# A helical minibinder against a Cetobacterium winged helix-turn-helix regulator

A single phenylalanine stood out on the target site, the only aromatic residue in a leucine-rich helical stretch with basic side chains at either end. The target was a winged helix-turn-helix transcriptional regulator from Cetobacterium, or possibly one domain of it, and the binder was a 63-residue minibinder.

Target sequence: MKLSKTNLKLLNFINENPGLTQSEIGAKLNLSKGTISTFIKIAKNSNYVFEIKKETKIKLHPTRSGKNLFLENSLKNLIENKKAK

Starting binder sequence: SEGDSEATRAHKAFWNRPLEKLARFTRRQIRLAENSGDDSAENRAYIRFLKRILRRIEALLAA

The two are predicted to dock like this:
Amino acid sequence: MKLSKTNLKLLNFINENPGLTQSEIGAKLNLSKGTISTFIKIAKNSNYVFEIKKETKIKLHPTRSGKNLFLENSLKNLIENKKAK
Amino acid sequence: SEGDSEATRAHKAFWNRPLEKLARFTRRQIRLAENSGDDSAENRAYIRFLKRILRRIEALLAA
């Protein structure tokens, strides 16, 4: 499944900052609760993130598939940016 | 490199910093997977994938 630009940004943020709640992610990225909730549903269904309940909070973490997508996309973008120079 | 101007060094540092960050992230994932106690074929394949990614990043940094 192809992720939107916003959803890739959210996935990248979760990879770089694992263990945050939906509220924390929304606050840090200045995104609505609805936007974050929709992304998390998509990302969970695509097996890119998973939730851990810890001390009554639900925290988001990348799966191995989510980490792989993050690494491949990040490297692709860096290679493309270097070539554009 | 000794032949590089200050402007060239700043340009390289600017473009290399995200690669270095990605390398550090990748090395951390390798350490976590190697230290997990998981000796499955799946974990070994994951570690091989991560090491392949790291080699690509390091080659770009050396260029």
């Amino acid at each position: 499944m192809k992720l939107s630009k916003t959803n890739l940004k959210l996935l990248n943020f979760i990879n770089e900052n694992p263990g945050l709640t939906q509220s924390e992610i929304g606050a840090k990225l200045n995104l609505s609760k609805g936007t974050i909730s929709t992304f998390i549903k998509i990302a969970k269904n695509s097996n890119y993130v998973f939730e851990i309940k810890k001390e009554t909070k639900i925290k988001l973490h990348p799966t191995r598939s989510g980490k792989n997508l993050f690494l491949e996309n990040s490297l692709k973008n860096l290679i493309e940016n270097k070539k554009a120079k | 490199s000794e032949g590089d101007s200050e402007a060239t060094r700043a340009h390289k540092a600017f473009w290399n910093r995200p690669l270095e960050k990605l390398a550090r992230f990748t090395r951390r994932q390798i350490r976590l997977a190697e230290n997990s106690g998981d000796d499955s074929a799946e974990n070994r394949a994951y570690i091989r994938f991560l090491k392949r990614i790291l080699r690509r990043i390091e080659a770009l940094l050396a260029a």

Nothing here was measured at the bench; all structures and outcomes are computed predictions.

In the starting model, binder helix 1 laid Pro18, Leu19, Leu22 and Phe25 against a patch formed by target Phe70, Leu71, Ser74, Leu75 and Leu78. Helix 2 ran alongside, reaching from target Arg64 to Lys82. A script chose each substitution, and each mutant was compared with its parent, the best design up to that point.

## The central patch and its borders

F25W, in binder helix 1, was predicted to be beneficial. Phe25 had rested against target Phe70 and Leu71, and tryptophan kept both contacts while extending to Lys67. The larger indole probably covered the aliphatic part of that lysine as well as the hydrophobic patch. This mutant became the parent.

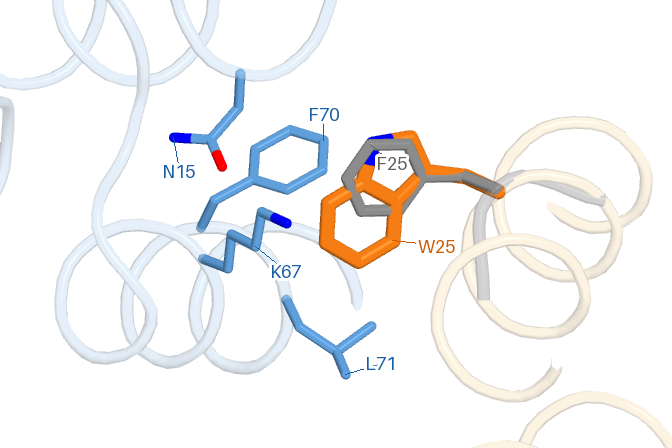
F25W, with the old side chain in gray, the new one in orange, and target Asn15, Lys67, Phe70 and Leu71 in blue. These views use one predicted model apiece and draw its polar contacts as dashes; a bond that most other predictions lack is treated as absent in the text.

With I53M, in helix 2, the modelled interface improved. Isoleucine had touched target Leu71 and Leu75, whereas methionine also reached Glu72, perhaps because a long, unbranched chain could follow the surface more closely. Nearby, binder Tyr46 gained contact with target Asn68, and binder Phe49 with target Glu72. Met53 was carried forward.

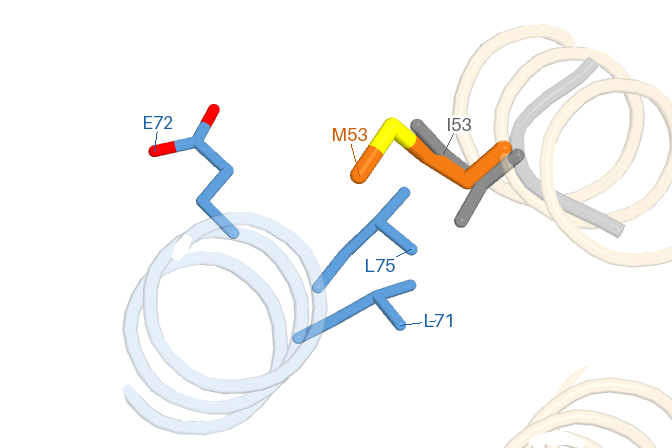
I53M beside target Leu71, Glu72 and Leu75.

N43T, earlier in helix 2, was predicted to be neutral. Asn43 had hydrogen-bonded to target Arg64 in the starting model but only grazed it in this parent. Threonine formed a hydrogen bond there, while binder Phe49 picked up target Leu71 and binder Tyr46 lost target Asn68. The exchange brought no net gain, and Asn43 stayed.

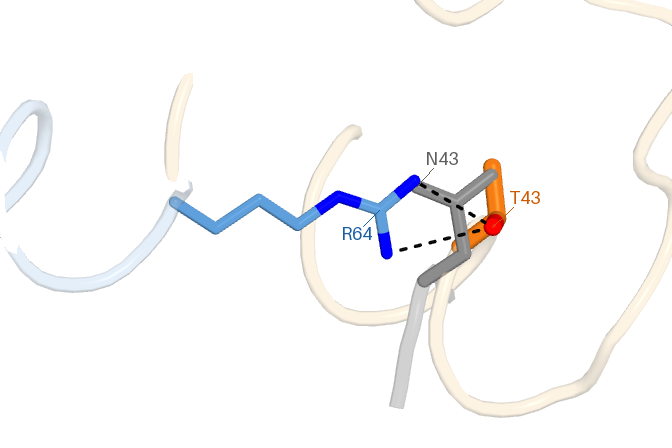
N43T next to target Arg64.

The modelled interface deteriorated with W25Y. Tyrosine held target Phe70 and Leu71 but, like the original phenylalanine, fell short of Lys67. Binder Trp15 also lost contact with target Asn81. Together, the three residues seen at position 25 suggested that the reach of the double ring mattered beyond aromatic character alone. The parent kept Trp25.

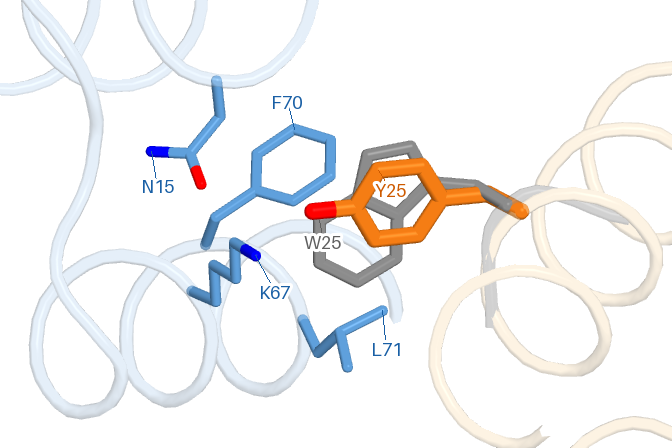
W25Y among target Asn15, Lys67, Phe70 and Leu71.

P18L, in helix 1, made no appreciable difference to the prediction and was set aside. Proline and leucine both lay against target Leu78, and the larger side chain found no additional partner.

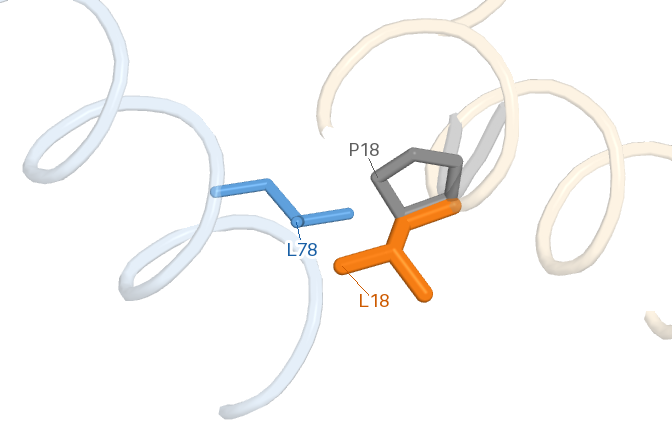
P18L alongside target Leu78.

For W15H, also in helix 1, the predicted effect was neutral. Tryptophan had spread over target Asn81, Lys82 and Lys85, while histidine merely brushed Lys85. That so much contact could go without penalty suggested that packing on this polar end of the target contributed little. The parent was unchanged.

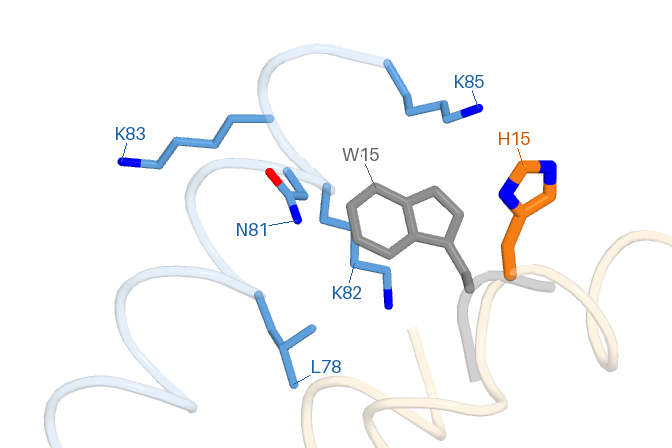
W15H with target Leu78, Asn81, Lys82, Lys83 and Lys85.

M53W was predicted to be strongly deleterious. Tryptophan touched the same target residues as methionine, Leu71, Glu72 and Leu75, but binder Tyr46 lost target Asn68 and binder Phe49 lost target Glu72. Both contacts had appeared along with Met53. A plausible reading was that the rigid indole was too bulky for this position and propped helix 2 away from the target. Met53 was retained.

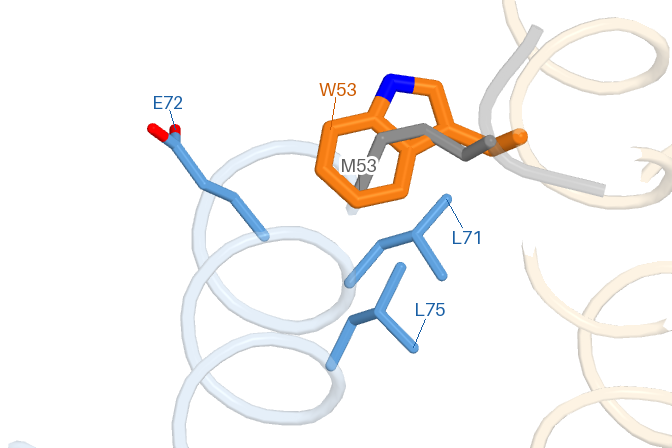
M53W against target Leu71, Glu72 and Leu75.

T26V, in helix 1, left the modelled interface about level with the parent. Replacing the hydroxyl with a methyl turned a marginal contact with target Leu71 into real packing, and binder Phe49 also met that leucine. However, binder Tyr46 and Phe49 both lost target Asn68, and Phe49 lost target Glu72. Gains and losses may have cancelled, and the substitution was not kept.

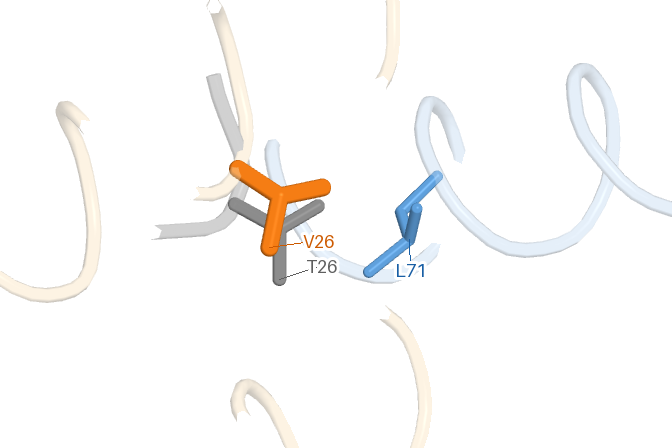
T26V near target Leu71.

## Along helix 2 and out to the binder's N-terminus

The modelled interface improved with Y46F. Tyr46 had lain against target Arg64 and Asn68, and phenylalanine added Lys67 to these. Without its hydroxyl, the ring may have settled more easily among the aliphatic stems of the two basic side chains. Phe46 joined Trp25 and Met53 in the parent.

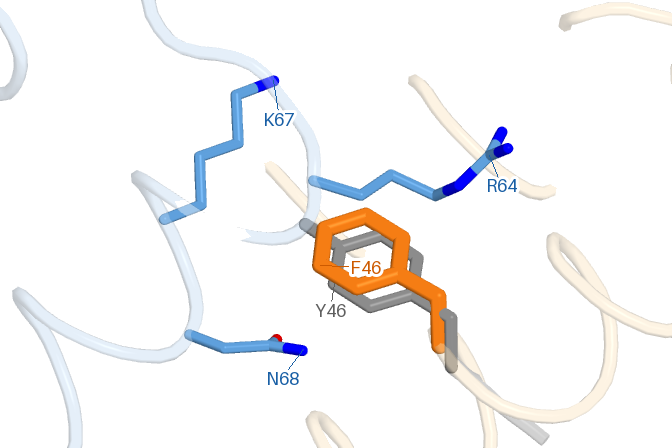
Y46F amid target Arg64, Lys67 and Asn68.

R56K was predicted to be neutral, so Arg56 remained. Both residues leaned on target Leu75, presumably through their methylene groups, and the positive charge was conserved.

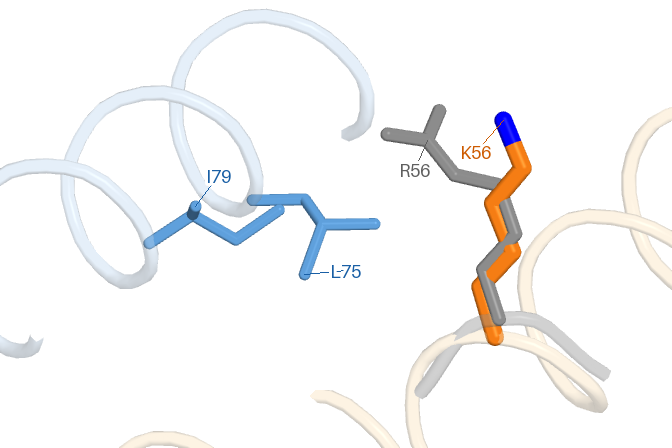
R56K beside target Leu75 and Ile79.

E6P, near the start of helix 1, also came out neutral in the prediction. Neither glutamate nor proline made a lasting contact with the target, and the parent kept Glu6.

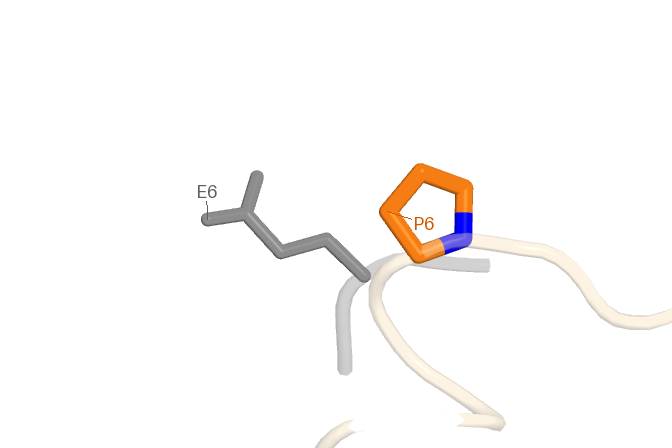
E6P, with no target residue close enough to be drawn.

## The two ends of the site and the Leu75 flank

With L60F, near the end of helix 2, the modelled interface neither improved nor deteriorated. Phenylalanine sat on target Ile79 just as leucine had, so the added bulk secured no new partner. It was not carried forward.

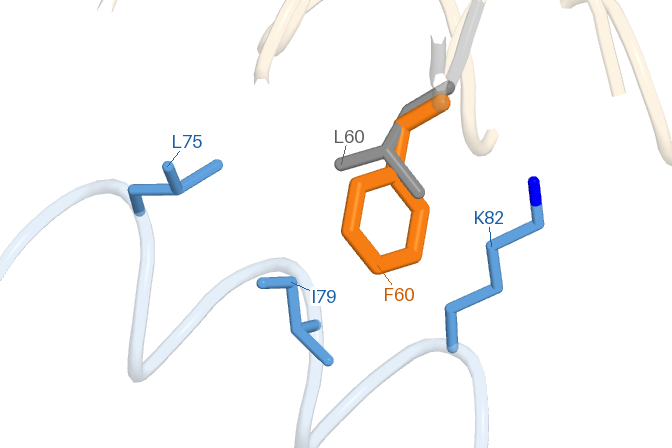
L60F with target Leu75, Ile79 and Lys82.

W15F was predicted to be neutral. In this parent, tryptophan contacted target Asn81 and Lys82, whereas phenylalanine contacted Lys85 instead. As with histidine, the contacts shifted without consequence, which pointed to a tolerant position. Trp15 stayed.

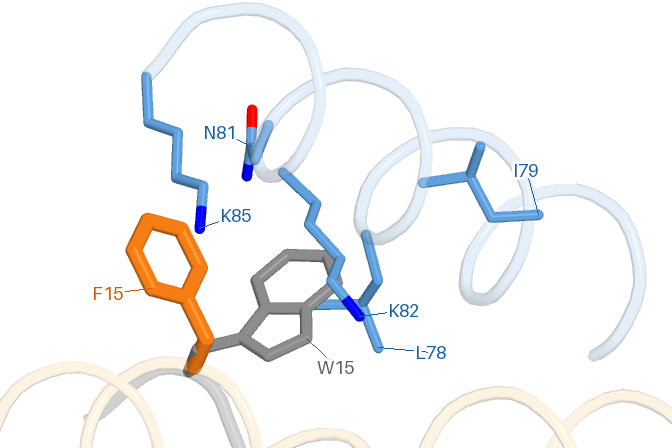
W15F near target Leu78, Ile79, Asn81, Lys82 and Lys85.

N43Q left the prediction essentially unchanged and was not adopted. The longer amide hydrogen-bonded to target Arg64, which asparagine had scarcely reached. At this edge of the site, such a bond may simply have replaced one to water.

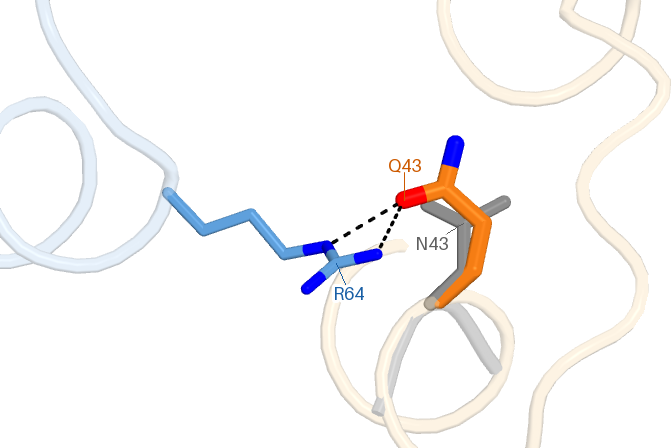
N43Q beside target Arg64.

The predicted effect of L60A was beneficial. Alanine kept the contact with target Ile79, and its backbone formed a hydrogen bond to target Lys82 that had been present in the starting model but absent in the parent. On helix 1, binder His11 gained packing against target Lys82 and hydrogen bonds to the target backbone at Asn81 and Lys82. Compared with leucine or phenylalanine, the small side chain may have let the target's C-terminal end settle closer to both binder helices. This mutant became the parent.

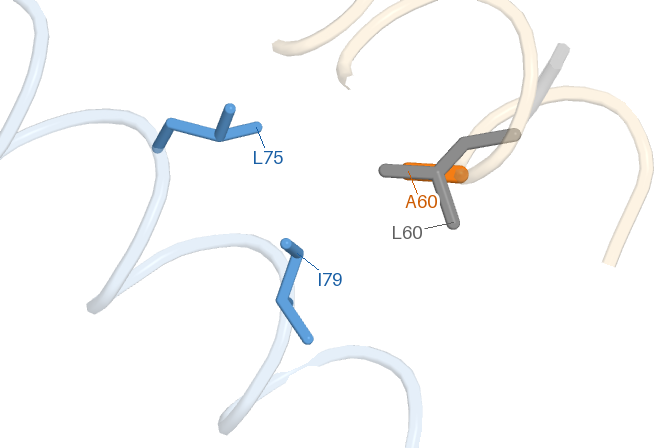
L60A next to target Leu75 and Ile79.

N43E was predicted to be neutral. Glutamate replaced the faint asparagine contact with a salt bridge to target Arg64, yet did no better than threonine or glutamine had against their parents. The cost of desolvating the charges may have offset their attraction. Asn43 was again retained.

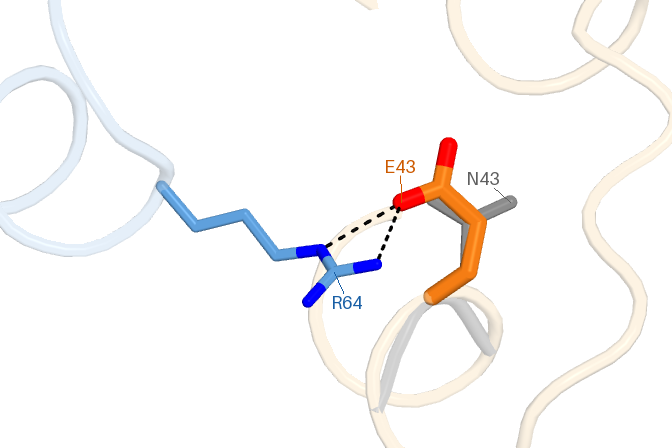
N43E alongside target Arg64.

The modelled interface held steady with I57T, in helix 2. Threonine, smaller and more polar but still beta-branched, preserved the contact that isoleucine had made with target Leu75. The parent kept Ile57.

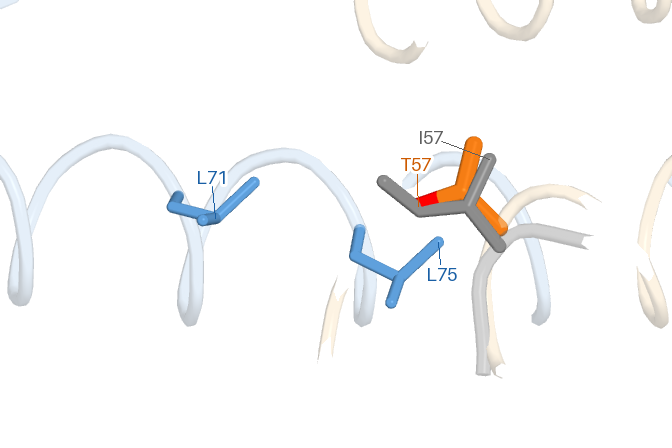
I57T with target Leu71 and Leu75.

## The whole interface

The best design was F25W+Y46F+I53M+L60A. It was predicted to be far better than the start, and its interface was modelled with confidence.

Final binder sequence: SEGDSEATRAHKAFWNRPLEKLARWTRRQIRLAENSGDDSAENRAFIRFLKRMLRRIEAALAA

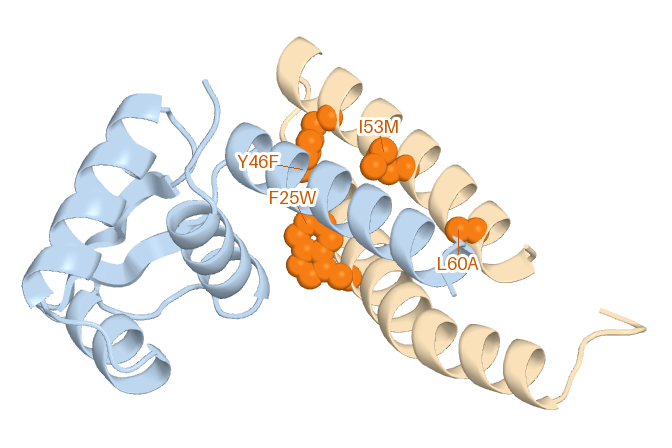
The final complex, with the target in pale blue, the binder in pale orange and the side chains that differ from the start as orange spheres.

The predictions favored a binder that covered the target's hydrophobic strip from Phe70 to Ile79 with closely fitted side chains. At binder position 25 they preferred tryptophan, which spanned target Lys67, Phe70 and Leu71 and, in the final model, hydrogen-bonded to the backbone of target Asn15. They also favored flexible methionine at 53 over target Leu71, Glu72 and Leu75, phenylalanine at 46 against target Arg64, Lys67 and Asn68, and small alanine at 60 beside target Ile79. Binder Leu19, Leu22, Gln29 and Phe49 made further contacts but were never varied, so their preferences remained unknown.

The choices to avoid, by these predictions, were a single aromatic ring at binder position 25 and, above all, tryptophan at 53. New polar links from position 43 to target Arg64 brought no computed benefit, and positions 6, 15, 18, 26, 56 and 57 tolerated the substitutions tried without gaining from them. Overall, the models favored matching side-chain size to each position: broad at 25, slender at 53 and small at 60.